Nanobody swaps against LolD

The target is the lipoprotein-releasing system ATP-binding protein LolD.

Target sequence: MSNPTPIVANSLCFSFGNGELQKQILFDICFSVEAGEIVFLTGPSGSGKTTLLTLIGGLRQVQEGELTVLEHSLHQATESELVSLRKQIGFIFQQHNLLPFLTAAQNVELMLEMQGLVSSNEIVSRSAEALAAVGLSDRMRHEPSGLSGGQRQRVAIARALVGNPSLILADEPTAALDSKSGRSIVDLLKKLARERGVPILMVTHDSRVLDIAERIIEMEDGRIKDSSALSKASE

Starting nanobody (VHH), numbered sequentially along the chain: EVQLVESGGGLVQPGRSLTLSCAASGFTFTLYAMGWYRQAPGKQRELVAAILDTATIYADSVKGRFTISRDNAKNSIYLQMNSLRPEDTALYYCAAQNMYPTNDRYWGQGTQVTVSS

All structures and binding outcomes described here are computed predictions, not measurements.

Round 1. The starting nanobody is the current lead, and the first swap is asparagine 103 to leucine in its CDR3 loop. Asn103 only grazes target Gln95 and Asn97. The swap is predicted to make the nanobody a looser binder than the current lead. Leu103 sits more fully against the same two residues, but both are polar, so a greasy side chain is probably a poor partner for them. Asn103 stays.

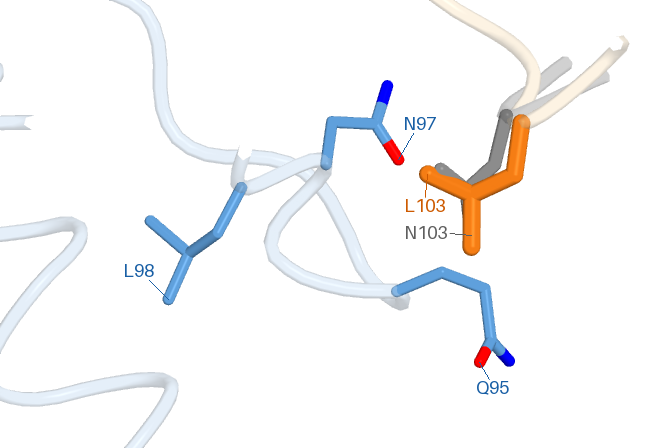
Asparagine 103 to leucine, with the old side chain in gray, the new one in orange, and target Gln95, Asn97 and Leu98 in blue. Each close-up shows one of several predicted models, with close polar atoms joined by dashes; some don't hold up in repeat predictions, and the text doesn't count them.

Round 2. The swap is threonine 30 to valine in CDR1. Thr30 hydrogen bonds to target Glu79 and Arg86 and rests against Glu79 and Val83, all in a helical part of the target. Predicted binding is impaired, so the current lead stands. Val30 keeps only the contact with Glu79, while binder Pro101 picks up target Thr54. Valine is about the size of threonine but has a methyl in place of the hydroxyl, which points to the lost hydrogen bonds as the cause.

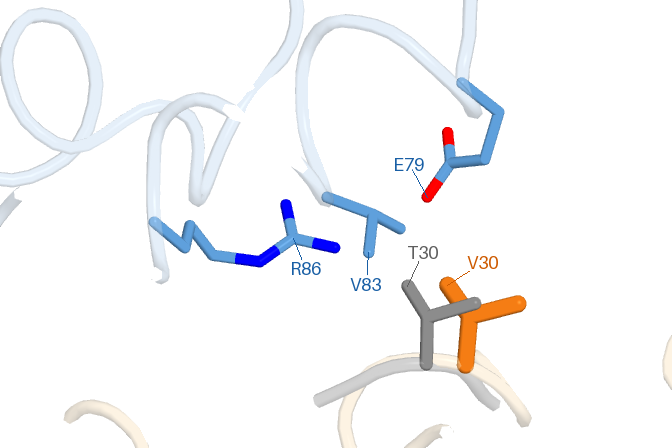
Threonine 30 to valine, with target Glu79, Val83 and Arg86.

Round 3. Two CDR3 swaps come together: tyrosine 100 to arginine and proline 101 to alanine. Tyr100 lies against target Leu59, Arg86, Phe91 and Phe93 and makes a backbone hydrogen bond to target Asn97, while Pro101 touches Leu59 and Phe93. Built from the current lead, the variant is modelled as the weaker binder and is dropped. Arg100 reaches the same side chains as tyrosine but brings its positive charge close to target Arg86. Ala101 loses the proline's contacts and takes over the backbone bond to Asn97. Elsewhere, binder Gln97 bonds to the backbone of target Leu98, and binder Met99 meets target Arg159. Charge repulsion is a plausible cause, though the two swaps cannot be separated.

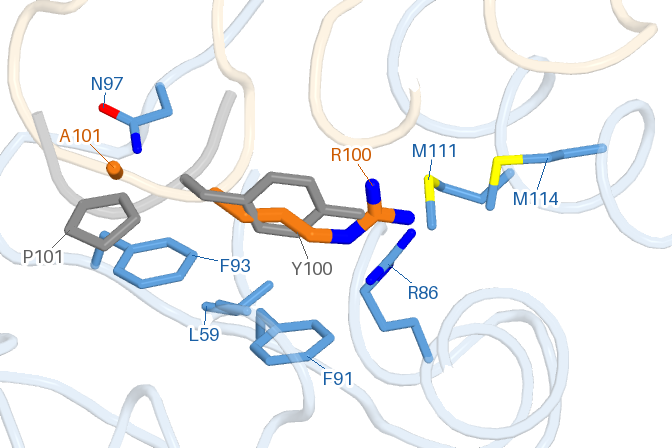
Tyrosine 100 to arginine and proline 101 to alanine, with target residues including Leu59, Arg86, Phe91, Phe93 and Asn97.

Round 4. The swap is threonine 30 to glutamate, replacing the binder side chain that bonds to target Glu79 and Arg86 and touches Val83. The prediction classes this mutant as affinity-reducing against the current lead. Glu30 makes only glancing contact with Glu79 and forms no salt bridge with Arg86, although binder Thr102 gains a backbone hydrogen bond to target Asn97. As with valine, losing the threonine's bonds probably matters, and an acid beside Glu79 may add to the cost. Thr30 stays.

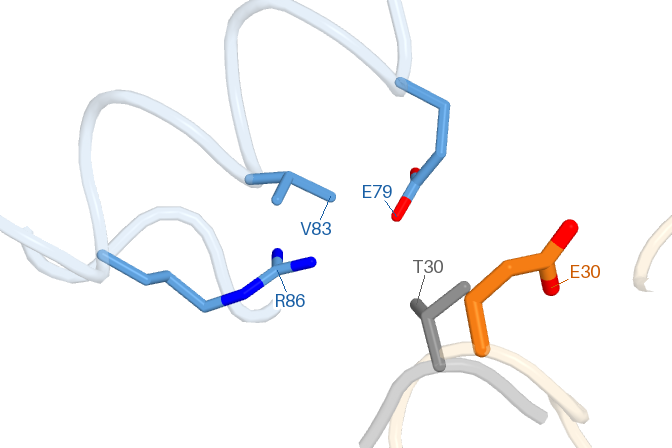
Threonine 30 to glutamate, with target Glu79, Val83 and Arg86.

Round 5. The swaps are leucine 52 to tyrosine and threonine 54 to glycine, both in CDR2. Leu52 sits against target Leu110 and Met114, and binder Thr54 just brushes Met114. The pair is expected to give a looser binder than the current lead, and neither swap is kept. Tyr52 touches the same residues as leucine, and Gly54 has no lasting contact. Target Leu110 loses binder Ile57 as a neighbor and gains binder Met99. The tyrosine hydroxyl may suit this nonpolar patch poorly, or glycine may slacken the loop.

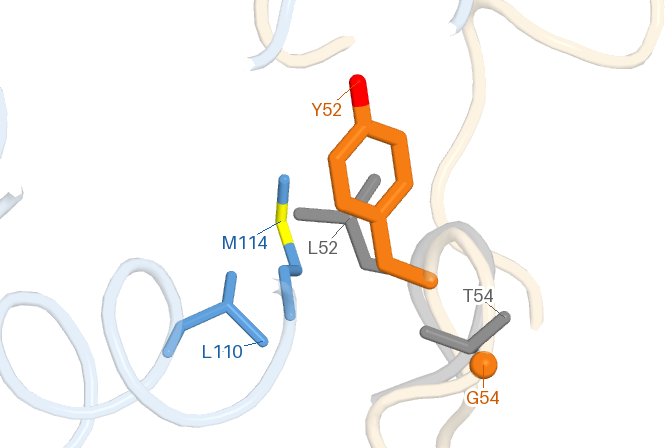
Leucine 52 to tyrosine and threonine 54 to glycine, with target Leu110 and Met114.

Round 6. The swap is proline 101 to glutamine in CDR3, where the proline rests on target Leu59 and Phe93. Predicted binding is improved, and this variant becomes the current lead. Gln101 keeps Phe93, gives up Leu59 and reaches the helical target residues Thr50 and Thr54. Binder Thr102 gains a backbone hydrogen bond to target Asn97. A longer, polar side chain plausibly suits the two threonines, and removing the proline ring may let the neighboring backbone settle.

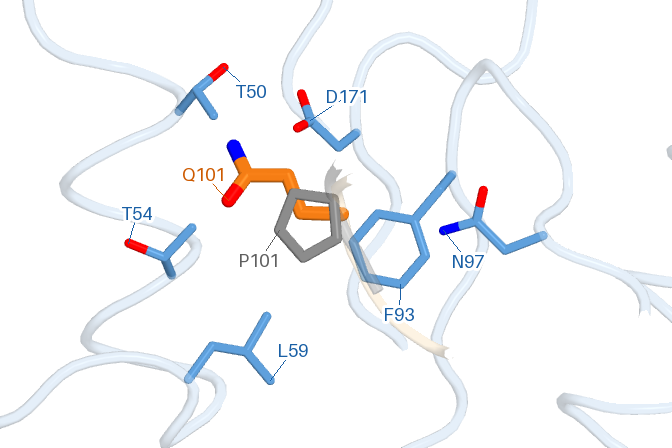
Proline 101 to glutamine, with target residues including Thr50, Thr54, Leu59, Phe93 and Asn97.

Round 7. The swaps are leucine 31 to isoleucine in CDR1 and glutamine 97 to leucine in CDR3. Leu31 touches target Leu59 and Arg86, and binder Gln97 touches target Leu99. Made from the current lead, this variant is computed to be the weaker of the two and is set aside. Ile31 keeps only Arg86, Leu97 touches target Pro100 as well as Leu99, and the backbone bond from binder Thr102 disappears. The lost contacts may outweigh the added one, but neither swap can be blamed alone.

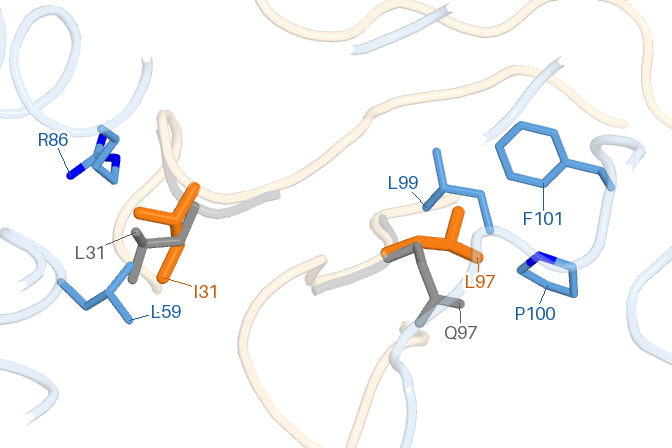
Leucine 31 to isoleucine and glutamine 97 to leucine, with target Leu59, Arg86, Leu99, Pro100 and Phe101.

Round 8. This round pairs threonine 30 to valine with tyrosine 100 to tryptophan. Binder Thr30 bonds to target Glu79 and Arg86, while binder Tyr100 contacts target Leu59, Arg86, Phe91 and Phe93 and has a backbone bond to Asn97. The double mutant is predicted to be affinity-reducing, and the current lead stands. Val30 hardly reaches Glu79. Trp100 keeps the hydrophobic contacts but loses Arg86 and Asn97, and binder Trp107 gains target Phe101. Valine was already unfavorable alone in round 2, so it may explain this result, and the effect of tryptophan remains uncertain.

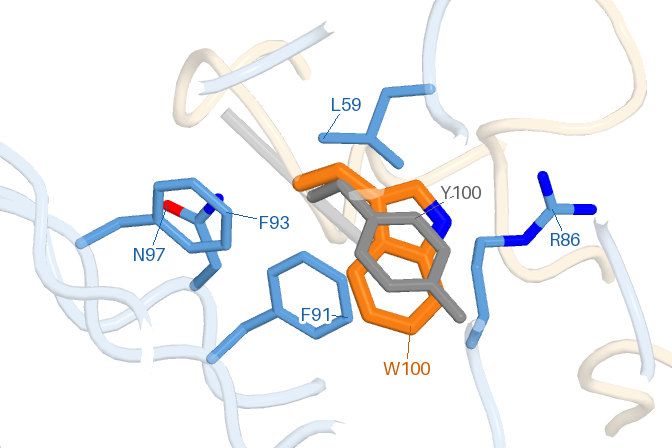
Tyrosine 100 to tryptophan, with target Leu59, Arg86, Phe91, Phe93 and Asn97.

Round 9. The swap is alanine 55 to serine in CDR2. Ala55 lies against Leu110, Glu113 and Met114 on a target helix. Serine is predicted to loosen binding relative to the current lead and is not kept. Ser55 hydrogen bonds to Glu113 but loses Leu110 and Met114. Binder Leu52 and Asp53 also come off Met114, with Leu52 gaining target Leu99, and binder Tyr37 leaves target Phe101. Even a slightly larger side chain seems to shift the loop, at a cost the new bond does not repay.

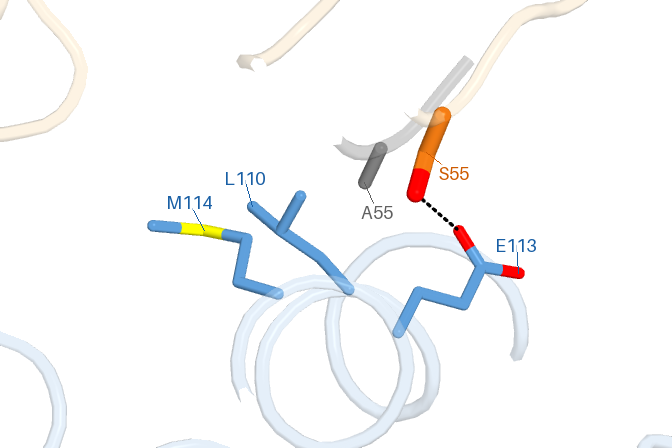
Alanine 55 to serine, with target Leu110, Glu113 and Met114.

Round 10. The swaps are leucine 52 to phenylalanine in CDR2 and arginine 105 to isoleucine in CDR3. Leu52 contacts target Leu110 and Met114, while Arg105 skims target Pro100 and Phe101. Modelled binding is improved, and both swaps join Gln101 in the current lead. Phe52 adds target Met111 to the leucine's contacts, and Ile105 has no steady partner. New hydrogen bonds involving backbone link binder Thr54, Gln97 and Asn98 to target Met114, Leu98 and Asn97, respectively. An aromatic ring without tyrosine's hydroxyl plausibly fills the nonpolar patch better, but replacing the arginine may also contribute.

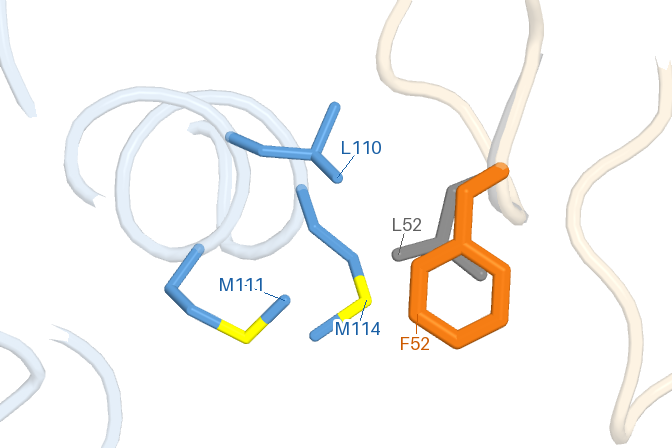
Leucine 52 to phenylalanine, with target Leu110, Met111 and Met114.

Round 11. The swaps are alanine 55 to tyrosine and asparagine 103 to glutamine. Binder Ala55 touches target Leu110, Glu113 and Met114, and binder Asn103 now rests on target Gln95 and bonds to its backbone. Derived from the current lead, the variant is the weaker binder in the prediction and is dropped. Tyr55 trades Met114 for target Leu102, while Gln103 bonds to target His96 and leans on Asn97. Binder Phe52 loses target Met111, binder Thr54 loses its bond to Met114, and binder Tyr37 loses target Phe101. The bulky ring may push CDR2 off the helix, though Gln103 could share the blame.

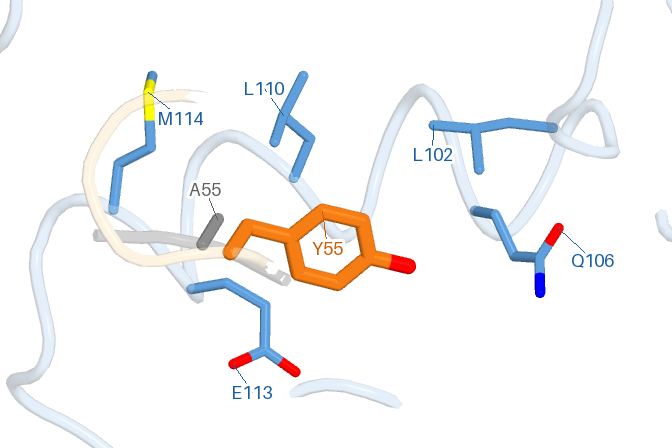
Alanine 55 to tyrosine, with target Leu102, Gln106, Leu110, Glu113 and Met114.

Round 12. The swap is alanine 55 to glycine, removing the binder methyl group that meets target Leu110, Glu113 and Met114. The mutant is computed to be affinity-enhancing and becomes the current lead. Gly55 makes only faint contact with those residues, but binder Leu47 gains target Leu102, and binder Ile57 gains target Gln106 and Glu109. Taken with serine and tyrosine, this suggests that a minimal, flexible residue here lets the surrounding surface sit better on the target.

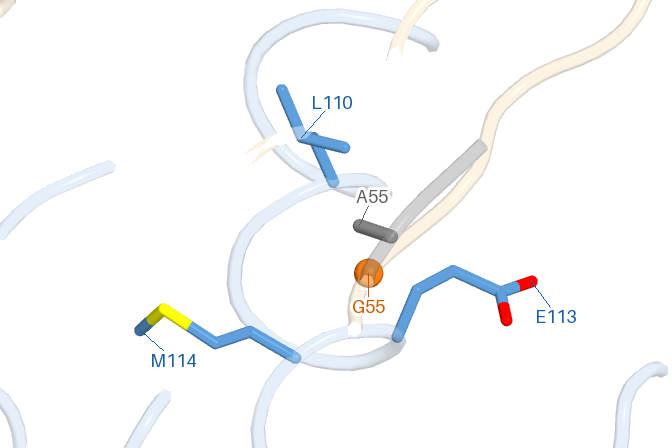
Alanine 55 to glycine, with target Leu110, Glu113 and Met114.

Round 13. The swap is alanine 33 to phenylalanine in CDR1, where the alanine touches target Leu99. It is expected to make the nanobody a looser binder than the current lead. Phe33 reaches target Leu102 and Leu110 as well as Leu99. However, binder Ile57 loses target Glu109, binder Gln101 loses target Thr54, and binder Asn98 loses its backbone bond to target Asn97. The ring probably acts as a wedge that disturbs the other loops. Ala33 stays.

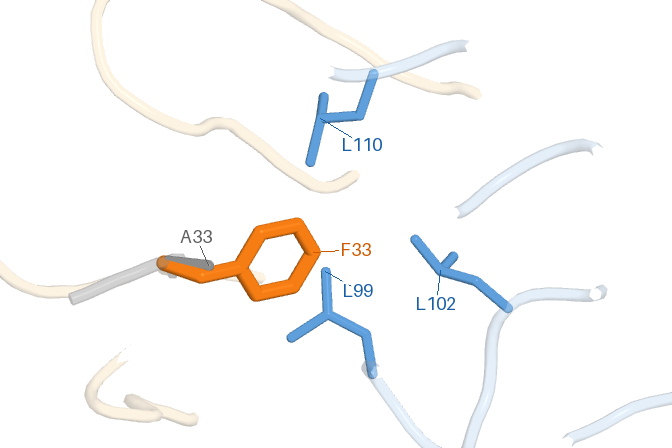
Alanine 33 to phenylalanine, with target Leu99, Leu102 and Leu110.

Round 14. The swap is tyrosine 100 to aspartate in CDR3, replacing the ring that lies against target Leu59, Arg86, Phe91 and Phe93. Predicted binding is severely impaired relative to the current lead. Asp100 only brushes target Arg60, Phe93 and Asn97, with no salt bridge to Arg86. Binder Met99 gains contact and a backbone bond with Asn97, but binder Thr30 loses its bond to Arg86 and its close fit against target Glu79 and Val83. A short, charged side chain probably leaves the largely hydrophobic site unfilled and unsettles CDR1 too. Tyr100 stays.

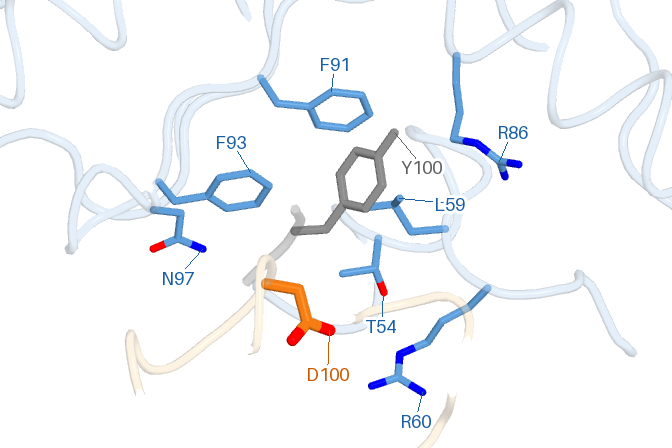
Tyrosine 100 to aspartate, with target residues including Leu59, Arg60, Arg86, Phe91, Phe93 and Asn97.

The best design overall is the lead from round 12. It carries leucine 52 to phenylalanine, alanine 55 to glycine, proline 101 to glutamine and arginine 105 to isoleucine. It is predicted to bind far better than the starting nanobody, and its interface is modelled with confidence.

Final sequence: EVQLVESGGGLVQPGRSLTLSCAASGFTFTLYAMGWYRQAPGKQRELVAAIFDTGTIYADSVKGRFTISRDNAKNSIYLQMNSLRPEDTALYYCAAQNMYQTNDIYWGQGTQVTVSS

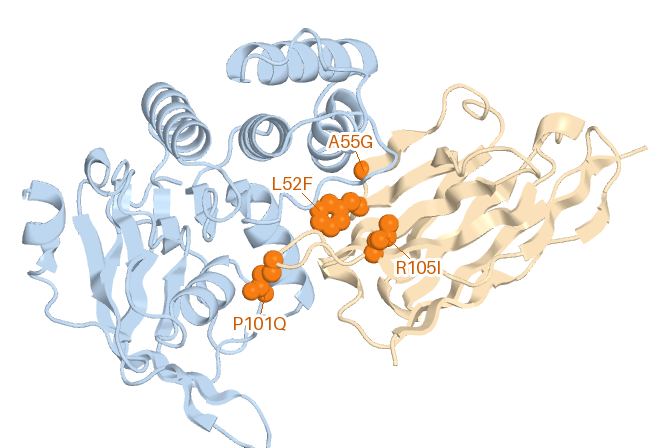
The whole final complex, with the target in pale blue, the binder in pale orange, and the side chains that differ from the start as orange spheres.

The predictions favor a binder that covers two largely hydrophobic areas of LolD. Target Leu59, Phe91 and Phe93, with Arg86 alongside, take tyrosine at binder position 100, and glutamine at 101 extends the contact to target Thr54. Target Leu110, Met111 and Met114 appear to suit phenylalanine at 52, although its gain is seen only together with isoleucine at 105, which touches target Pro100 in the final model. Around these areas, binder Thr30 hydrogen bonds to target Glu79 and Arg86, binder Asp53 forms a salt bridge with target Lys87, and the CDR3 backbone bonds to target Asn97. Binder framework residues Tyr37, Arg45, Leu47 and Trp107 cover target Phe101 and Leu102.

The predictions also favor keeping binder positions 33 and 55 small, as alanine and glycine, and keeping asparagine at 103. They disfavor losing the hydroxyl at 30, adding bulk at 33 or 55, and placing leucine at 103. Charge at 100 fares poorly too, most clearly as aspartate. An extra contact tends not to help predicted binding when it displaces others.